Interviewer: The target is the transcriptional regulator MraZ from Planctomycetota.

Target sequence: MLFLTGSADHNIDEKNRLAIPSKYRNRLEPDRDGKGFYLTIGLPKSCLRLYTEREFERQAAERRPHLLQPQASTVFNRNFFALAEFVEPDSQGRIVVPERLMRISELPREVVITGAGAFLEIRPRGGFDPEIKEFVEHYDEHYERALKAESGTRRQPDPETESG

Starting minibinder sequence: SEEPEYGVLVVQPKSEEAYEAVKRIIEEEARRNGEEFYEYSRAAFRSADGRPSENPRGLAWVSDRIYERVARRLRELGVKHVLRR

Folding the sequences together gives this model.
């Protein structure tokens, strides 16, 4: 199972090319992950997310449209996927960030690429170190806030029990 | 009416003409079954650097009621595809 962590400073060049850091690229396997990637709007939209081809397909399969389901999630998925773009790395492991996603994100040339588990995040570099510093300095408060949000949306995996 | 089961059909057309044929096939089979066509991702045939794309990909939401007929017609066109569930 691919699980991505850590960070690496990188730059988007004048042709909107961005190298996938070698520490992430070296963990990819074409049969497992595919050879290409999908680039999407991140959260916040000032970030972009980079999924392997296979992980993005898996996520798309989990977000099924249903005629009897709430329409808000269907509208979100329709537009989210319409903005996602398949990107292919060149021989040097670089992808080109599509112009529309550059425009939406307003990403600067100086970025940091972070592992976010199932995907990579492309973030503005200028705000990264201050955000990490603030996070560390107020870690206990952030931890408590995350616990509160998690308990409010907690997914309890049901242990398999006999039916009946 | 019954709810169909769905999957994501990943298609790998070699040209825009092939992709438009894929879309038409899915739309026709969906219409025959009273279903809607959902295109999650349109295949792109140029990389953002302007080179022809080596691996154009389209993603479509396809029900199990129409999948076998769609897949057969895509095989006849020589369009690689796979269903993800």

Designer: All structures and binding outcomes here are computed predictions, not measurements.

Interviewer: The first design is Y38W/L59V. Binder Y38 rests on target P65, and binder L59 on target Y38 and F56. What happens?

Designer: Predicted binding is weaker, with no reliable pose. The larger ring may fit poorly, or valine may be too short to reach the aromatic pair.

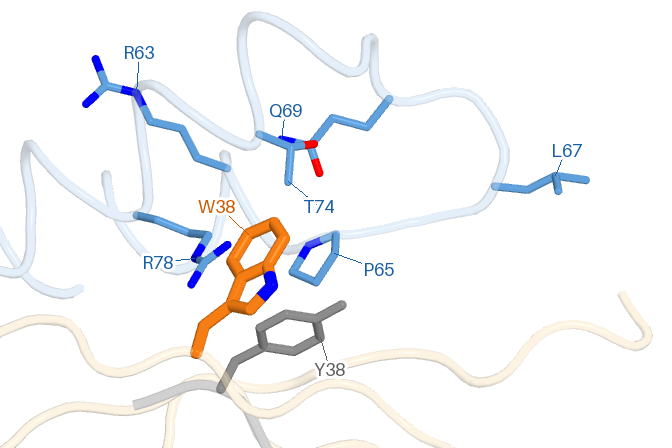
Y38W near target P65 and R78, with the old side chain gray, the new one orange and target residues blue. These views use one predicted model apiece and draw its polar contacts as dashes; only those that persist from model to model count as bonds in the text.

Interviewer: What about E5D/A48K? Binder E5 has no stable contact, and A48 grazes target V96 and P98.

Designer: It is a poorer predicted binder, and its placement is uncertain. Lysine may be too long and charged for that nonpolar spot.

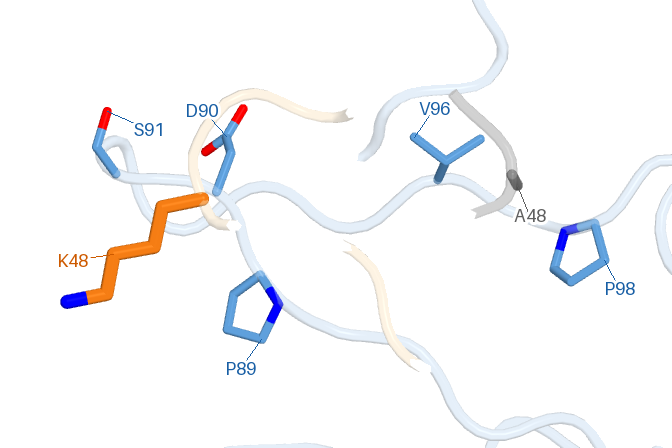
A48K, overlaid on the earlier pose, near target V96 and P98.

Interviewer: Take V10L/Y40W/S41N/A48V. Binder V10 meets target E57, while Y40 lies on A60 and F81 and hydrogen-bonds to the R63 backbone. S41 brushes target Y38 and A84, and A48 brushes V96.

Designer: Predicted affinity falls, and no convincing pose emerges. Every side chain grows, so crowding is plausible.

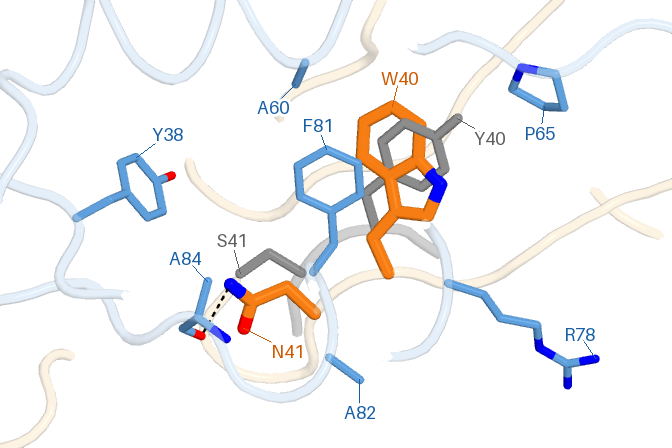
Y40W and S41N near target Y38, A60, F81 and A84.

Interviewer: And Y40L/A43S/S47R/E54K? Besides those Y40 contacts, binder A43 has no stable partner, S47 grazes target E88, and E54 bonds to E88 through its backbone.

Designer: Predicted binding is much stronger, making this the baseline. Binder L40 keeps target F81 and adds a backbone bond with A82, while S43 brushes E85 and F86. R47 lies against target E88 and D90, and K54 keeps its bond. Binder A44 also gains a backbone pairing with target F86. Positive charge probably suits this acidic loop, though no substitution can take the credit alone.

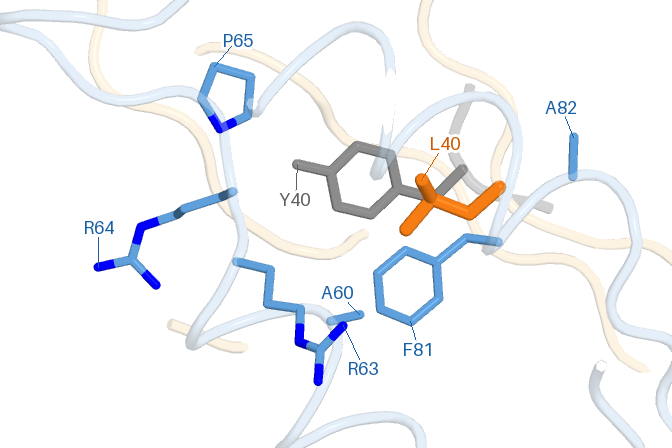
Y40L near target A60, F81 and A82.

Interviewer: From there, E3F/E36Y/S41V/D49W? Binder E3 touches target L67, E36 grazes R78, S41 grazes Y38, F81 and A84, and D49 makes a backbone bond to D90.

Designer: Predicted affinity drops sharply. Binder F3 covers target P65 through L67 and V41 meets Y38, but Y36 and W49 find no partner. The pose shifts and binder R42 and A44 lose their backbone bonds with target F86, which likely outweighs the added packing.

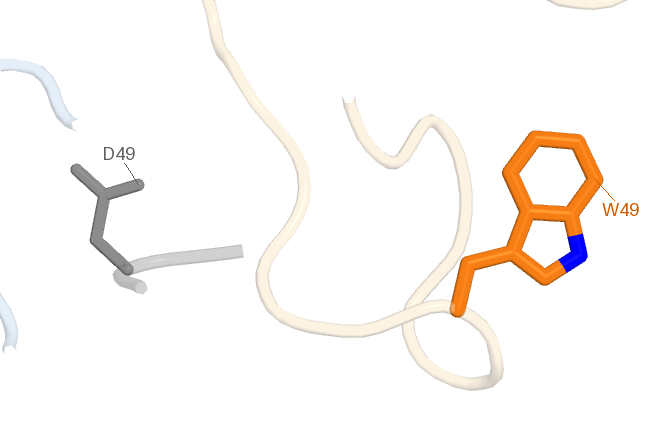
D49W, with the old binder overlaid on the new pose and no target residue near enough to draw.

Interviewer: How does E36M/N55L fare? Binder E36 skims target R78, while N55 touches K35 and bonds to E88 through both backbone and side chain.

Designer: It is predicted to be very damaging. Binder M36 has no stable contact. L55 adds packing on target F86, but its side chain cannot hydrogen-bond to E88, and binder R42 loses its pairing with F86. Those polar losses may explain it.

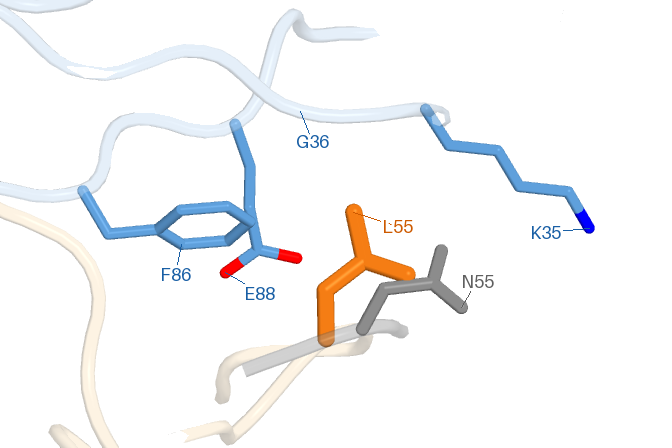
N55L near target K35, F86 and E88.

Interviewer: Consider R42F/R47E/A48E/W61Y. Binder R42 pairs with target F86, R47 touches E88 and D90, and A48 nestles against R17, D90, R94 and I95. W61 bonds to the A60 backbone and covers R63 through P65 and N77.

Designer: Predicted binding is far weaker, without a dependable pose. New glutamates near target E88 and D90 may be repelled.

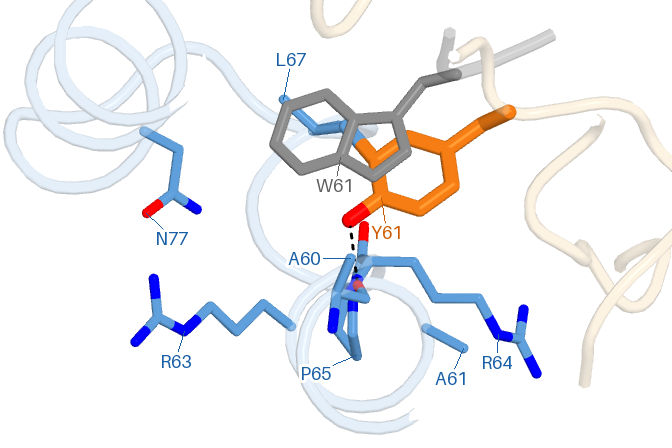
W61Y near target A60, R64, P65 and N77.

Interviewer: What of S43Y/A48Y? Binder S43 only skims target E85 and F86, and A48 sits by R94 and I95.

Designer: This is a much poorer predicted binder, with no settled placement. Either ring may be too bulky for a loop lying so close to the target.

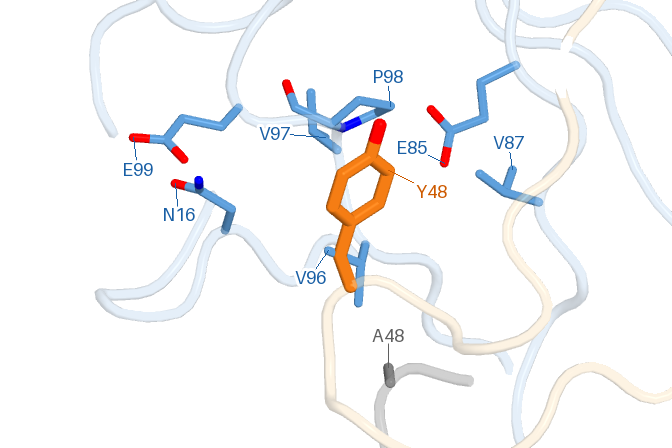
A48Y, overlaid on the earlier pose, near target V87, V96 and P98.

Interviewer: And Y6L/E39W/R47K/K54R? Binder Y6 bonds to target R64 through its backbone and touches P65, E39 grazes A82, R47 meets E88 and D90, and K54 bonds to E88.

Designer: These are predicted to be tolerated, with little change, so the baseline stays. Binder L6 keeps the bond and touches target P65 and L67, while W39 has no partner. K47 and R54 retain their contacts, suggesting either basic residue serves.

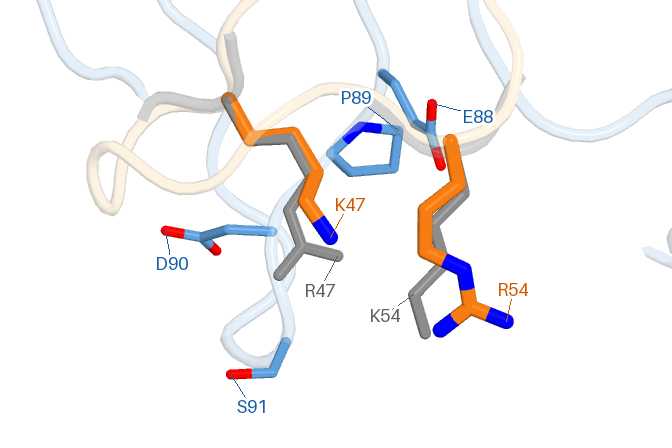
R47K and K54R near target E88 and D90.

Interviewer: Next is E3D/D49E/K54L/R84Y. Binder E3 touches target L67, D49 bonds to D90, K54 bonds to E88, and R84 forms a salt bridge with E57.

Designer: Predicted affinity falls steeply. Binder D3 and E49 lose contact, L54 merely grazes target E88, and Y84 skims R54 and E57. Losing the salt bridge and backbone bonds together is the likely cost.

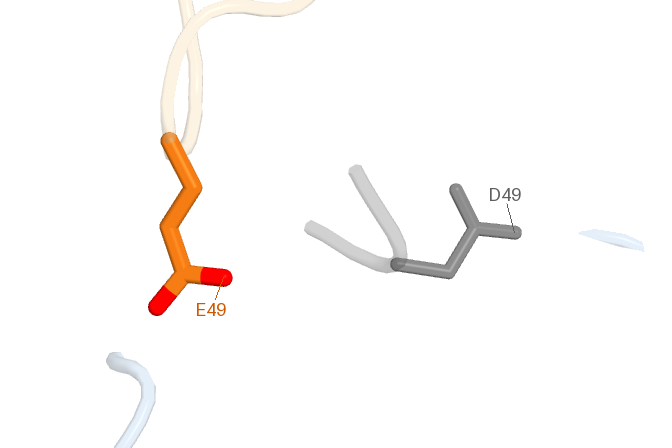
D49E, with the old binder overlaid on the new pose and no target residue within drawing range.

Interviewer: What does S43N/A44K do? Binder S43 brushes target E85 and F86, and A44 pairs with the F86 backbone.

Designer: It is predicted to diminish binding greatly, leaving the pose unresolved. Larger side chains may keep the backbones apart.

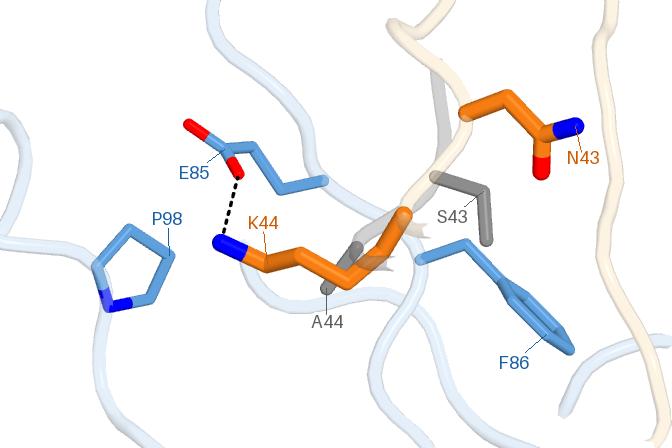
A44K and S43N near target E85, F86 and P98.

Interviewer: And P4L/L40K/A48R/R57H? Binder P4 grazes target L67, L40 contacts F81 and A82, and A48 meets R17 and R94. R57 rests on target F86 and forms a salt bridge with E53.

Designer: Predicted binding is much weaker, and no pose is trustworthy. Histidine probably forfeits the bridge, and binder R48 may crowd the target's arginines.

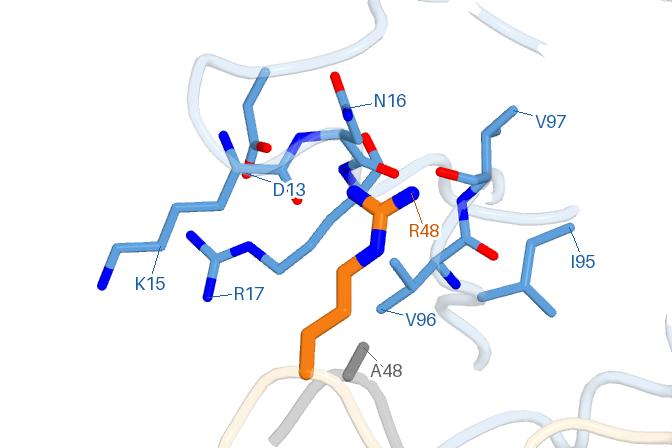
A48R, overlaid on the earlier pose, near target R17, I95 and V96.

Interviewer: How about E5I/L59R? Binder E5 has no steady partner, and L59 lies on target Y38 and F56.

Designer: Predicted affinity is about the same, and the baseline stands. Binder I5 stays free. R59 keeps the aromatic packing, hydrogen-bonds to target Y38 and forms salt bridges with E53 and E57. However, binder V8 loses target A61 and V10 loses E57, perhaps offsetting those gains.

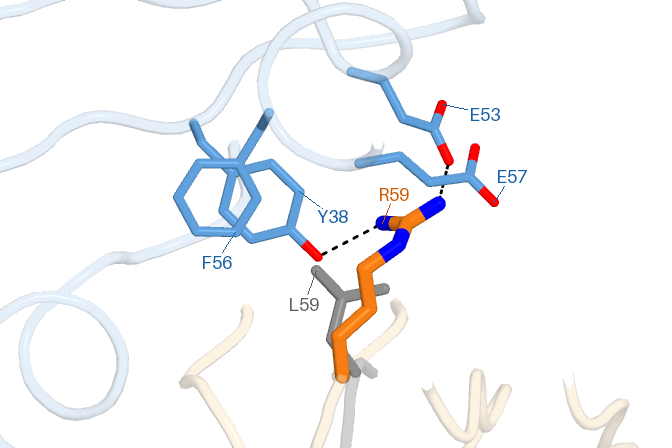
L59R among target Y38, E53, F56 and E57.

Interviewer: Then E3D/A44P, where binder E3 touches target L67 and A44 pairs with F86?

Designer: The pair is predicted to be highly damaging. Binder D3 just grazes target L68, and P44 skims E85 and F86. Proline has no backbone NH to donate, which probably explains the lost pairing.

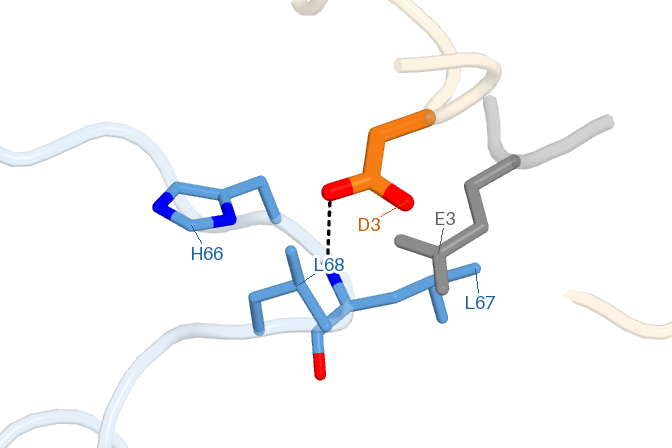
E3D near target H66, L67 and L68.

Interviewer: Take Y6L/A48Y/R57E/W61L. Binder Y6 and W61 both touch target R64 and P65, A48 meets R94 and I95, and R57 bridges to E53.

Designer: It is a far poorer predicted binder, lacking a credible pose. Y6L was tolerated in an earlier combination, so suspicion falls on the bulk at 48, the smaller residue at 61 or the acid facing target E53.

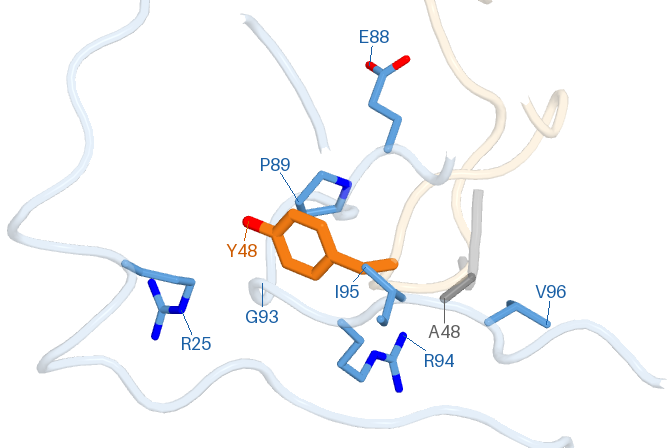
A48Y, overlaid on the earlier pose, near target R94, I95 and V96.

Interviewer: And Y19F/S53A? Binder Y19, in a helix, has no stable target contact, and S53 grazes target E88.

Designer: This is predicted to boost binding and becomes the baseline. Binder F19 remains off the interface, while A53 packs against target E88 and R47 gains a salt bridge to it. Alanine may let the loop settle closer, though F19 could contribute indirectly.

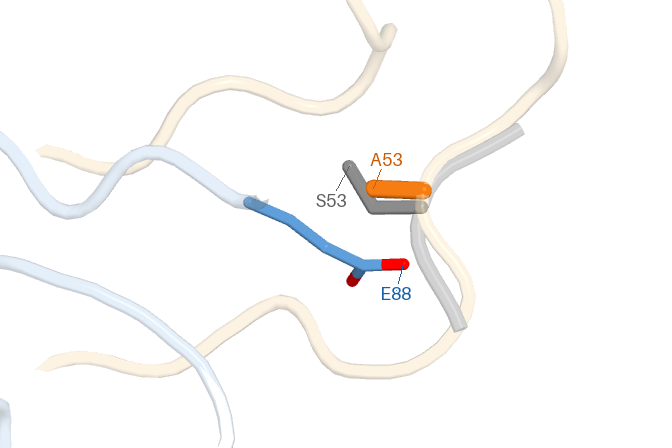
S53A beside target E88.

Interviewer: From that baseline, S41V/A48E/K54Y/W61Y? Binder S41 skims target Y38, F81, A82 and A84, A48 meets R17, R94 and I95, and K54 bonds to E88. W61 spans target A60, R63 through P65, N77 and F81.

Designer: Predicted affinity falls a long way, and the pose shifts. Binder V41 touches target F81, E48 lands beside the like-charged E99, and Y54 loses its bond. Y61 bonds to the target's A60 and R63 backbones but gives up N77 and F81. Repulsion and lost contacts probably both contribute.

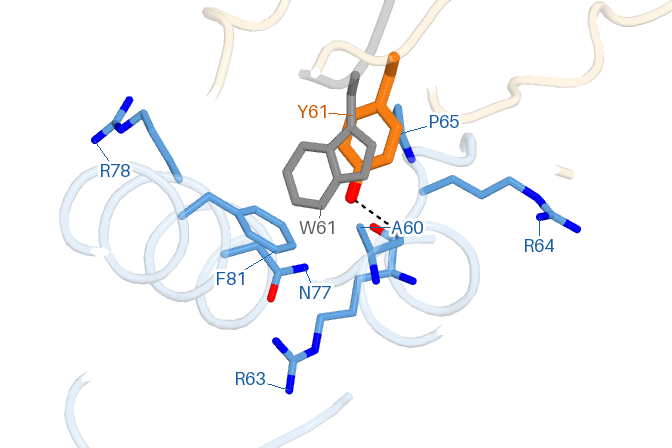
W61Y near target A60, R63, N77 and F81.

Interviewer: What about E36T/R42D/A48L/R57M? Binder E36 now forms a salt bridge with target R78, R42 pairs with the A84 and F86 backbones, A48 meets R94 and I95, and R57 bridges to E53.

Designer: Predicted binding is far weaker, with no reliable placement. Neither threonine nor methionine can keep a salt bridge, and binder D42 may be repelled by target E85.

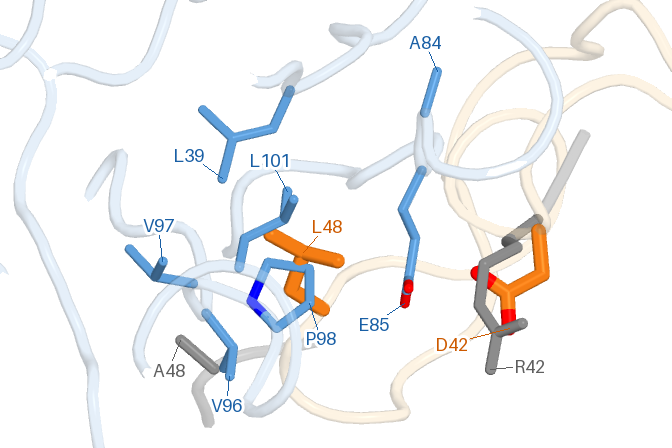
R42D and A48L, overlaid on the earlier pose, near target A84, E85 and V96.

Interviewer: Which design is best overall?

Designer: The one combining Y40L/A43S/S47R/E54K with Y19F/S53A, a much better predicted binder than the start, with a confidently modelled interface.

Its sequence is: SEEPEYGVLVVQPKSEEAFEAVKRIIEEEARRNGEEFYELSRSAFRRADGRPAKNPRGLAWVSDRIYERVARRLRELGVKHVLRR

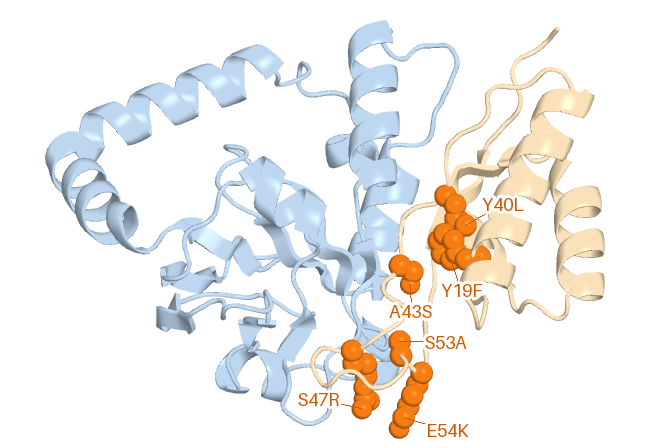
The final complex, with the target pale blue, the binder pale orange and side chains changed from the start as orange spheres.

Interviewer: What does this target want from a binder?

Designer: The predictions favor backbone pairing of binder R42 and A44 with target A84 and F86, and small side chains at binder 43, 44, 48 and 53. Near target E88 and D90, they favor arginine or lysine at binder 47 and 54, with D49 and N55 retained. Binder W61 covers the target's P65 region, and position 59 accepts leucine or arginine against Y38 and F56. Binder E36, R57 and R84 supply salt bridges to target R78, E53 and E57.

They disfavor proline at binder 44, new acids near the target's acidic residues, and smaller residues at 61. Every design that enlarges A48 is a poorer predicted binder. Since substitutions always come in groups, each of these preferences remains an inference.